# Fitting a nanobody to a DUF4159 protein

A phenylalanine sits on a loop of our target, a DUF4159 domain-containing protein from a Verrucomicrobiota bacterium. It shares the binding site with helices rich in aromatic rings and a cluster of acidic residues.

The target sequence: MSGAGNIILNDDEAAILRRYLLNGGFMMVDDFWGQTEWDGFCRAMKRVFPDREPVDLRRGHPIFHCLFNLPNDLSLQTPNMPFAVRNRNTGITWEDDHDGGNTREVHFRAIFDDKGRMMVIICHNTDNGDGWEEESSDPWFFSEFSEKKNYPLGFNIIFYAMTH

The starting nanobody: QVKLQESGGGLVQPGGSLRLSCASSVPSFSLSLMGWYRQAPGKQRELVAGIAIGGLTGYADSVKGRFTISRDDAKNTVFLQMNSLTTEDTAVYYCNARLLRRYGTDDYWGQGTQVTVSS

The two are predicted to dock like this:
């Protein structure tokens, strides 16, 4: 799911999503930035799981190490490709043009079922999906983000979801 | 149609070696996670080794130091070099390709090749 901060779910959509996730489904949420979009996402997800809150994942969590080992000091923040390219000489990776601030730090959060199975992985302040768009990638962006961050993380997420 | 075709399986004595190959017509092969999985009778299919873009590799603990995964992007082929084989390595070995999309994944499996380690 991309652009998750603008999602509005009606009761029927929320019920469908809840059923899917509780019955063994898995959802990745990506490419939403800042506090306003976080609050919008949380409002939508409260319709799905009124009784659950997103939980912060620390970099020691198996999802970062289960197939490929992502070093704890490797920043996993990826802006969209045009933003990254414009900022290649500054090193800025946070998309600060989103409302409400709070774009600087990438956060990985999850929602778990009652047995500890991860139902939702929430990638706030990062755009992994942009790293997987091979046909429109800038070669520098591909080398610095897609190869180093987005593909290894994406494969870890898929593998973790399949084995847990 | 996308096809994955394994070869190189067979019968080998304990301590021996085999090299498996998987020829692929997967689109965007160089961007895929190529993997080898195995399934022994009565057991679940398990990951053996994976290789991704940038030369990233991962191995199951049971095969680390004995097996080596590699790929040839020009030939769309992935390999598994299996050394110091034991009877515990007897299984059908499957080639897998996984492609990430923004809104999902594509997942392709070969038909498998039998590896039998027996004295």
């Amino acid at each position: 799911m991309s652009g998750a901060g603008n999602i509005i779910l009606n009761d029927d959509e929320a019920a469908i999503l809840r059923r899917y996730l509780l019955n063994g489904g898995f959802m990745m949420v990506d490419d939403f930035w800042g506090q306003t979009e976080w609050d919008g996402f949380c409002r939508a997800m409260k319709r799905v799981f009124p009784d659950r809150e997103p939980v912060d994942l620390r970099r020691g969590h198996p999802i970062f190490h289960c197939l490929f080992n992502l070093p704890n000091d490797l920043s996993l923040q990826t802006p969209n490709m045009p933003f990254a390219v414009r900022n290649r000489n500054t090193g800025i990776t946070w998309e600060d043009d989103h409302d409400g601030g709070n774009t600087r730090e990438v956060h990985f959060r999850a929602i778990f079922d009652d047995k500890g199975r991860m139902m939702v992985i929430i990638c706030h302040n990062t755009d992994n999906g942009d790293g997987w768009e091979e046909e429109s990638s800038d070669p520098w962006f591909f080398s610095e983000f897609s190869e180093k961050k987005n593909y290894p993380l994406g494969f870890n997420i898929i593998f973790y979801a399949m084995t847990h | 149609q996308v096809k994955l075709q394994e070869s190189g399986g067979g019968l080998v004595q304990p301590g021996g070696s085999l090299r498996l190959s998987c020829a692929s017509s997967v689109p965007s092969f160089s961007l895929s996670l190529m993997g080898w999985y195995r399934q022994a009778p009565g057991k679940q299919r398990e990951l053996v080794a994976g290789i991704a873009i940038g030369g990233l590799t991962g191995y199951a603990d049971s095969v680390k130091g004995r097996f080596t995964i590699s790929r040839d992007d020009a030939k769309n082929t992935v390999f598994l070099q299996m050394n110091s084989l034991t009877t515990e390595d007897t299984a059908v070995y499957y080639c897998n390709a996984r492609l990430l999309r923004r809104y999902g994944t594509d997942d392709y499996w070969g038909q498998g090749t039998q590896v039998t380690v027996s004295s």

Every structure and binding effect here is a computed prediction, not an experimental finding. Residues are numbered sequentially along each chain, without an antibody scheme. Each candidate changes the parent, meaning the best nanobody so far.

## Lysine in place of Ser28, phenylalanine in place of Arg102

The binder's Ser28 hydrogen-bonds to target Glu134, while its Arg102 forms salt bridges with target Asp31, Asp127, Asp130 and Glu133. What verdict would you give lysine and phenylalanine here?

Unfavourable; predicted binding goes down, and no reliable pose emerges. Lost salt bridges are a plausible cause, though the changes cannot be separated.

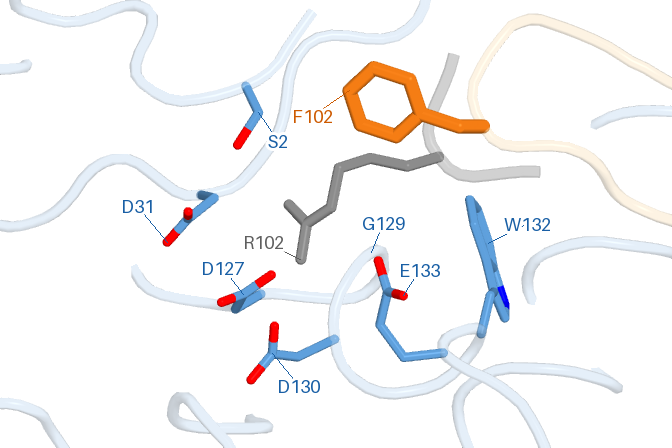
Phenylalanine (orange) in place of Arg102 (gray), with target residues in blue, including Asp31, Asp127, Asp130 and Glu133. The close-ups each come from a single predicted structure, whose polar contacts are dashed; a bond that most other predictions lack is treated as absent in the text.

## Valine in place of Leu33, glutamine in place of Arg102

The binder's Leu33 rests against target Leu67, Phe68 and Phe155, and its Arg102 meets the acidic cluster. Would valine and glutamine make a stronger or weaker candidate?

Far weaker, the prediction suggests, with no settled placement. Valine shortens a hydrophobic side chain and glutamine removes a charge, so either could contribute.

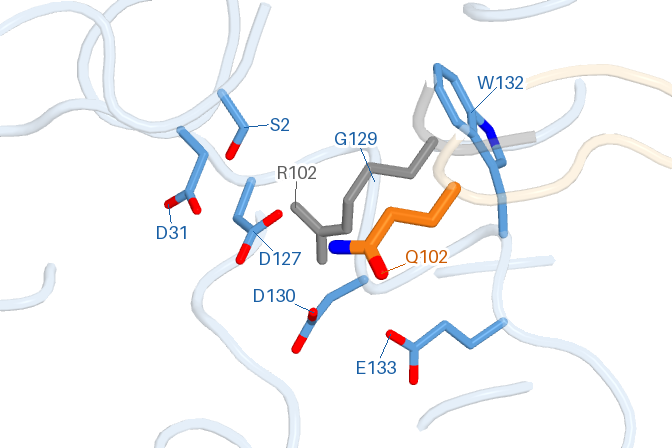
Glutamine in place of Arg102, near target Asp31, Asp127, Asp130 and Glu133.

## Aspartate in place of Gly50

Gly50, in the binder's CDR2 loop, only grazes target Phe68. Say we put aspartate there: gain, loss or no real change?

A large predicted loss, leaving the pose uncertain. There may be little room for a charged group beside that hydrophobic ring.

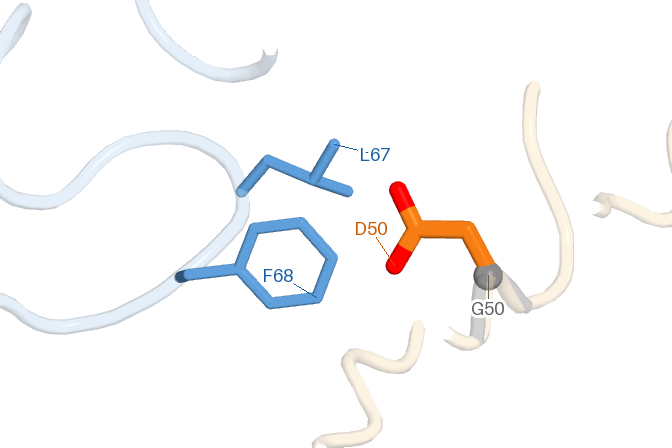
Aspartate in place of Gly50, overlaid on the parent's pose beside target Leu67 and Phe68.

## Methionine in place of Ser32

Ser32, in the binder's CDR1, brushes target Phe155. Is methionine something I'd regret ordering?

Not really; predicted binding is about the same, and the parent stays. Methionine also just brushes the ring, so its extra length apparently adds little.

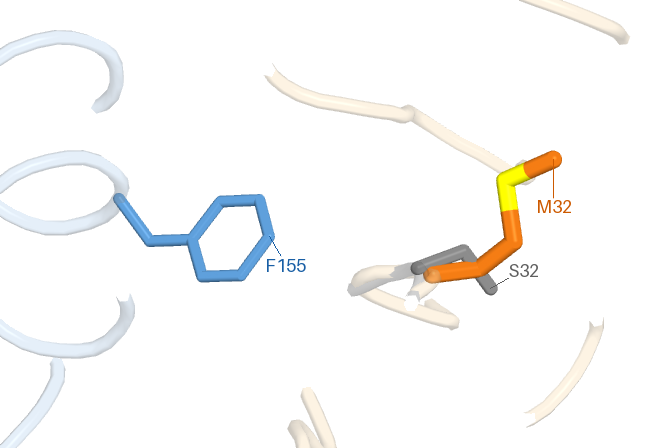
Methionine in place of Ser32, near target Phe155.

## Isoleucine in place of Leu33

The binder's Leu33 nestles among target Leu67, Phe68 and Phe155. Does its isomer, isoleucine, gain or lose affinity?

It loses a great deal of predicted affinity and has no dependable pose. Since size and hydrophobicity hardly change, branching next to the backbone probably fits poorly. The earlier valine shares that shape.

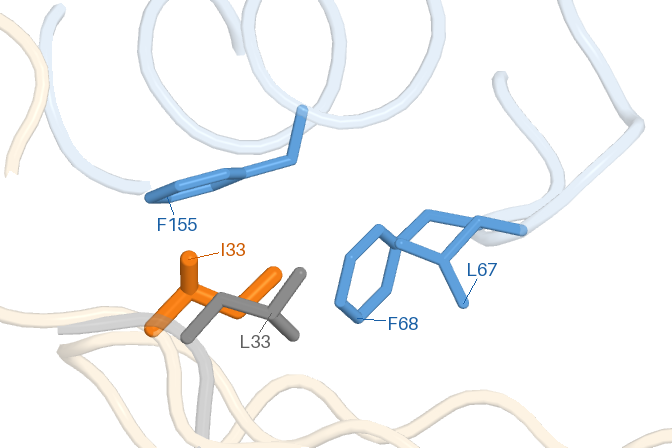
Isoleucine in place of Leu33, with target Leu67, Phe68 and Phe155.

## Aspartate in place of Ile53, phenylalanine in place of Leu100

The binder's Ile53 touches target Phe142, Glu147 and Tyr151, while its Leu100 meets target Trp132, Tyr151, Gly154 and Phe155. What is your verdict on aspartate and phenylalanine?

Very unfavourable; modelled binding drops sharply and the pose is unresolved. Aspartate may repel target Glu147, phenylalanine may crowd its aromatic neighbours, or both.

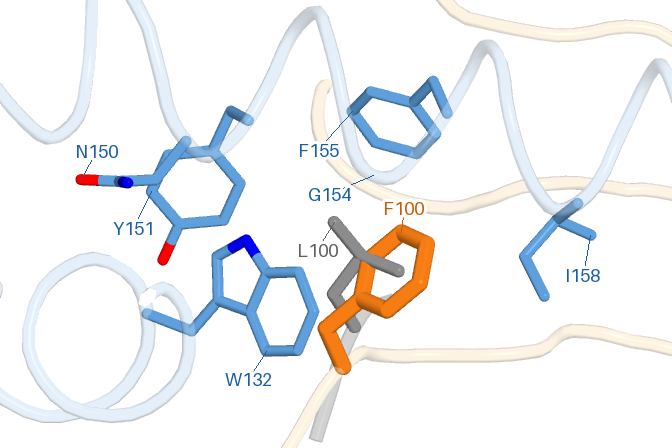
Phenylalanine in place of Leu100, among target Trp132, Tyr151 and Phe155.

## Alanine in place of Leu100

The binder's Leu100 lies against the rings of target Trp132, Tyr151 and Phe155. Would alanine make a stronger or weaker candidate?

Much weaker, by prediction, with no convincing pose. A lone methyl group likely leaves empty the space that leucine fills.

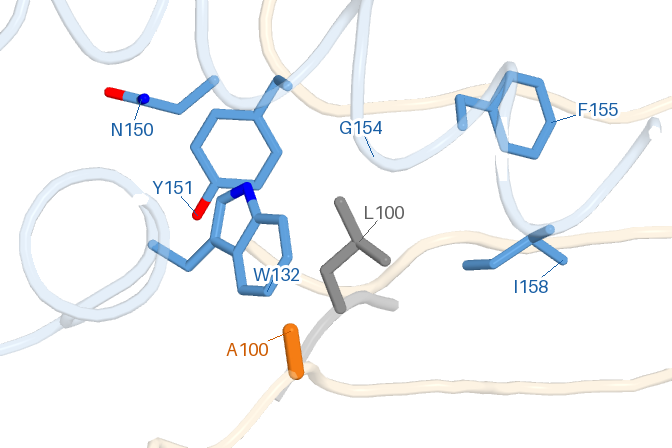
Alanine in place of Leu100, among target Trp132, Tyr151 and Phe155.

## Proline in place of Leu31, histidine in place of Arg102

The binder's Leu31 leans on target Glu134, Phe142 and Tyr151, and its Arg102 pairs with the acids. Say we introduce proline and histidine: gain, loss or neither?

A large computed loss, without a trustworthy pose. Proline may distort CDR1, and histidine is shorter than arginine and mostly uncharged.

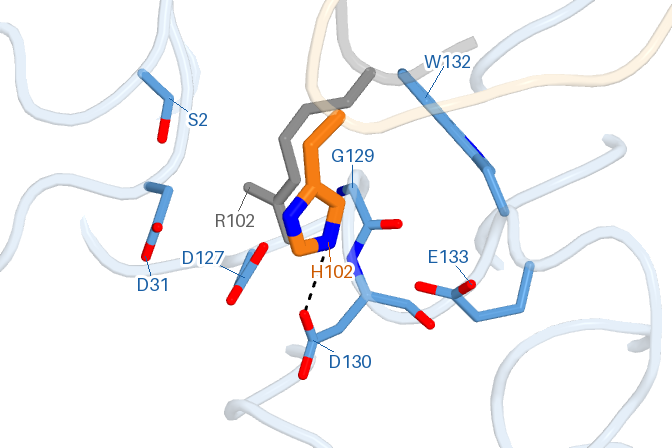
Histidine in place of Arg102, near target Asp31, Asp127, Asp130 and Glu133.

## Tryptophan in place of Leu31, methionine in place of Arg102

The same binder residues change, one beside target Phe142 and Tyr151, the other amid the acids. Would I regret ordering tryptophan and methionine?

Probably; predicted binding gets far worse and the placement is unclear. Tryptophan may be too bulky, and methionine cannot form salt bridges.

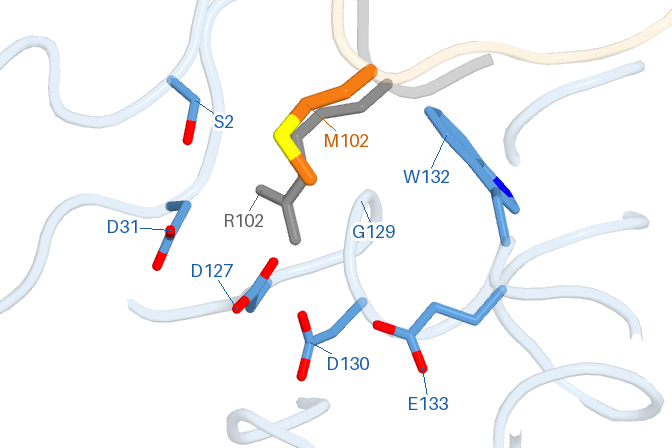
Methionine in place of Arg102, near target Asp31, Asp127, Asp130 and Glu133.

## Asparagine in place of Leu56

The binder's Leu56 contacts target Phe68 and Pro152. Does asparagine gain or lose affinity?

It gains predicted affinity, and this candidate becomes the parent. The polar asparagine keeps the same neighbours, so the contacts do not explain the gain.

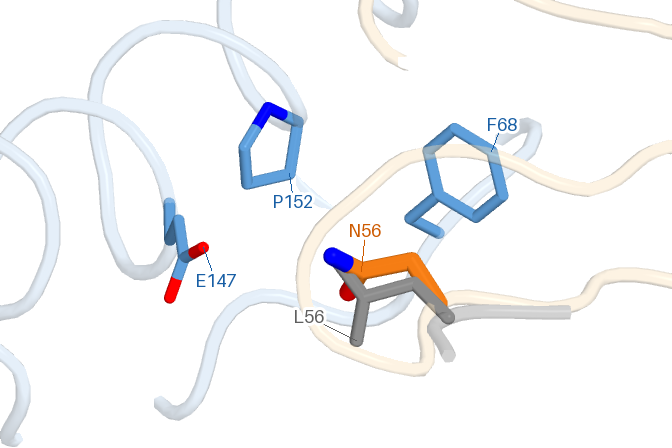
Asparagine in place of Leu56, with target Phe68, Glu147 and Pro152.

## Histidine in place of Ser28, valine in place of Ala52

The binder's Ser28 hydrogen-bonds to target Glu134, and its Ala52 tucks against target Phe68 and Phe155. What verdict do histidine and valine deserve?

Unfavourable; computed binding goes down. Histidine loses the hydrogen bond, while valine additionally reaches target Tyr151. Either the missing bond or crowding around valine could be responsible.

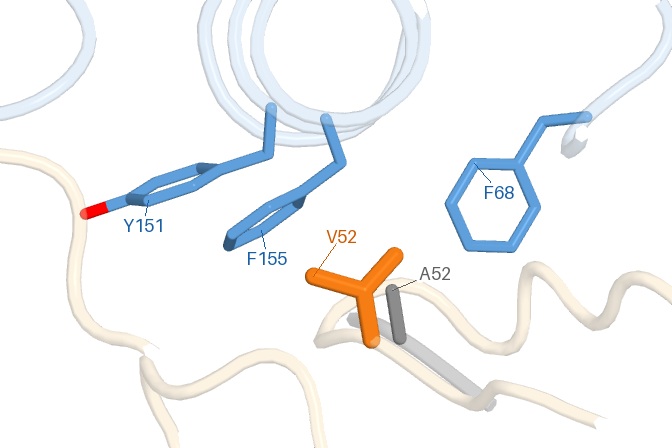
Valine in place of Ala52, with target Phe68, Tyr151 and Phe155.

## Phenylalanine in place of Gly54

The binder's Gly54 scarcely reaches target Glu147. Would phenylalanine make a stronger or weaker candidate?

Neither; it is predicted to be roughly equivalent and is not kept. The ring now lies against target Glu147, but an acid probably offers it little reward.

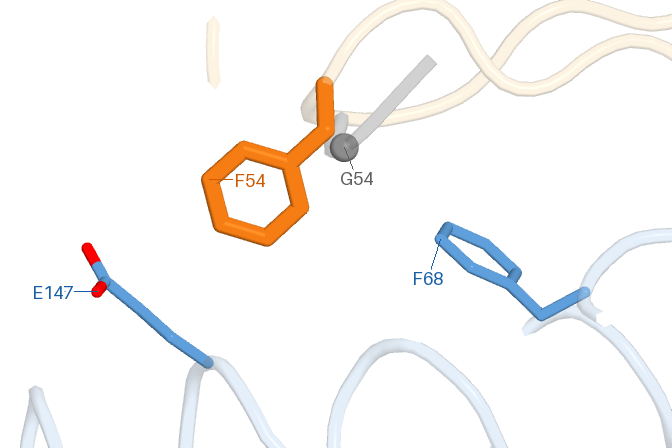
Phenylalanine in place of Gly54 near target Phe68 and Glu147, with the parent overlaid on the new pose.

## Isoleucine in place of Leu31, alanine in place of Ser32

The binder's Leu31 touches target Glu134, Phe142 and Tyr151, while its Ser32 skims target Phe155. Say we build in isoleucine and alanine: gain, loss or no real change?

A predicted gain, and both changes carry forward. Isoleucine keeps the aromatic contacts but leaves target Glu134 in this model, and alanine stays peripheral. CDR1 may sit more comfortably, though neither change can claim the credit alone.

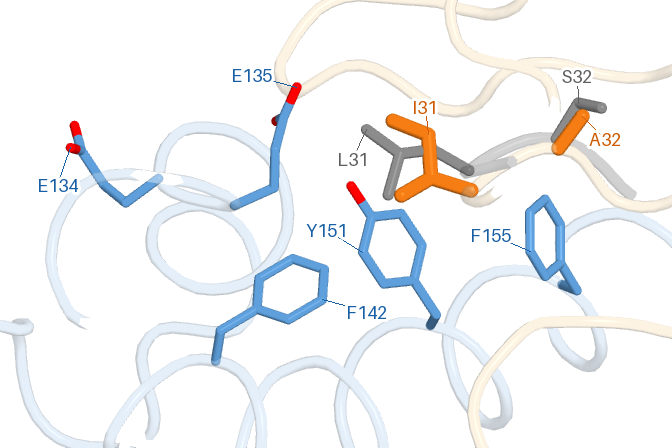
Isoleucine and alanine in place of Leu31 and Ser32, near target Glu134, Phe142, Tyr151 and Phe155.

## Serine in place of Gly58

The binder's Gly58 makes only glancing contact with target Leu67 and Phe68. Is serine an order I'd regret?

No, it improves predicted binding and joins the parent. Serine presses against both residues and hydrogen-bonds to the backbone of target Leu67, which likely secures the binder against this loop.

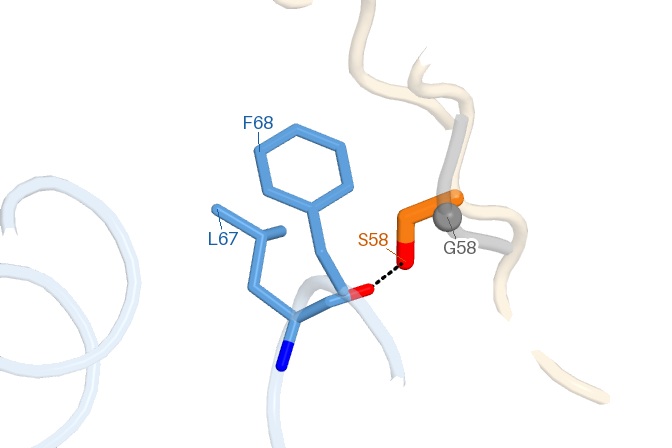
Serine in place of Gly58, beside target Leu67 and Phe68.

## Tyrosine in place of Gly54, glycine in place of Asn56

The parent's Gly54 grazes target Glu147, and its Asn56 rests on target Phe68. With tyrosine and glycine, is affinity gained or lost?

Predicted affinity falls steeply, and no firm pose remains. Phenylalanine is tolerated at binder position 54 in an earlier parent, so suspicion leans toward the loss of asparagine, but neither change is tested alone.

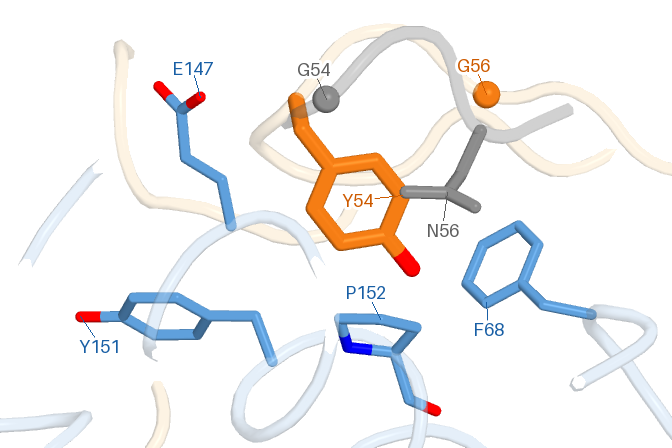
Tyrosine and glycine in place of Gly54 and Asn56, overlaid on the parent's pose near target Phe68, Glu147, Tyr151 and Pro152.

## Phenylalanine in place of Thr57, methionine in place of Arg98

The binder's Thr57 just reaches target Phe68, while its Arg98 lies on target Ile158 and Met162. What verdict would you give phenylalanine and methionine?

Favourable; predicted binding goes up, and both are kept. Methionine retains arginine's contacts and adds target Phe155, while phenylalanine only skims target Leu67 and Phe68. An uncharged side chain plausibly suits the hydrophobic helix better, though the gain belongs to the pair.

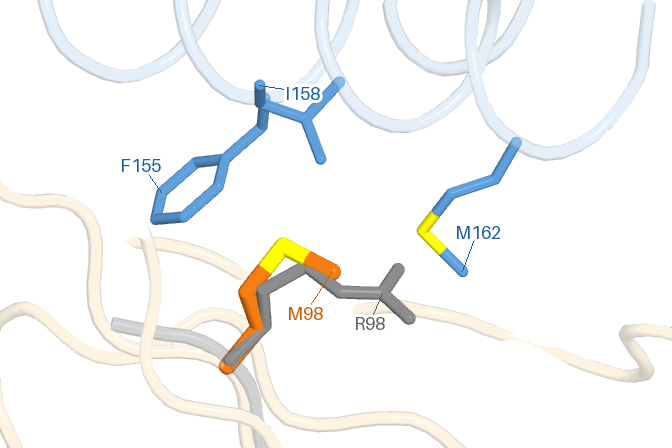
Methionine in place of Arg98, with target Phe155, Ile158 and Met162.

## What this target wants

The best design carries Ile31, Ala32, Asn56, Phe57, Ser58 and Met98. It is predicted to bind far better than the start, with a confidently modelled interface.

Its sequence: QVKLQESGGGLVQPGGSLRLSCASSVPSFSIALMGWYRQAPGKQRELVAGIAIGGNFSYADSVKGRFTISRDDAKNTVFLQMNSLTTEDTAVYYCNAMLLRRYGTDDYWGQGTQVTVSS

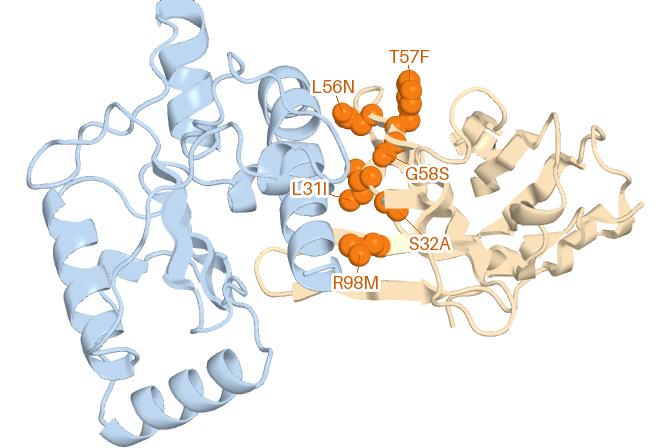
The final complex, with the target pale blue, the binder pale orange and side chains that differ from the start as orange spheres.

The predictions favour closely fitted aliphatic side chains against the target's aromatic rings. The clearest cases are binder Leu33, where even isoleucine fares badly, and Leu100, where alanine appears too small. The binder's Ile31, Ala52 and Ile53 extend that surface, while its Leu47, Met98 and Thr105 cover target Phe159, Met162 and Ile158.

They also favour keeping binder Arg102 in the acidic cluster. Every candidate replacing it fares worse, although each carries a second change. Beside target Phe68, the preferred binder residues include the small, polar Asn56 and Ser58, the latter bonding to the target's backbone.

The models argue against aspartate at binder position 50, against reshaping Leu33 or Leu100 and, less certainly, against an acid at 53 or glycine at 56. Extra bulk at binder positions 32 and 54 brings no predicted benefit.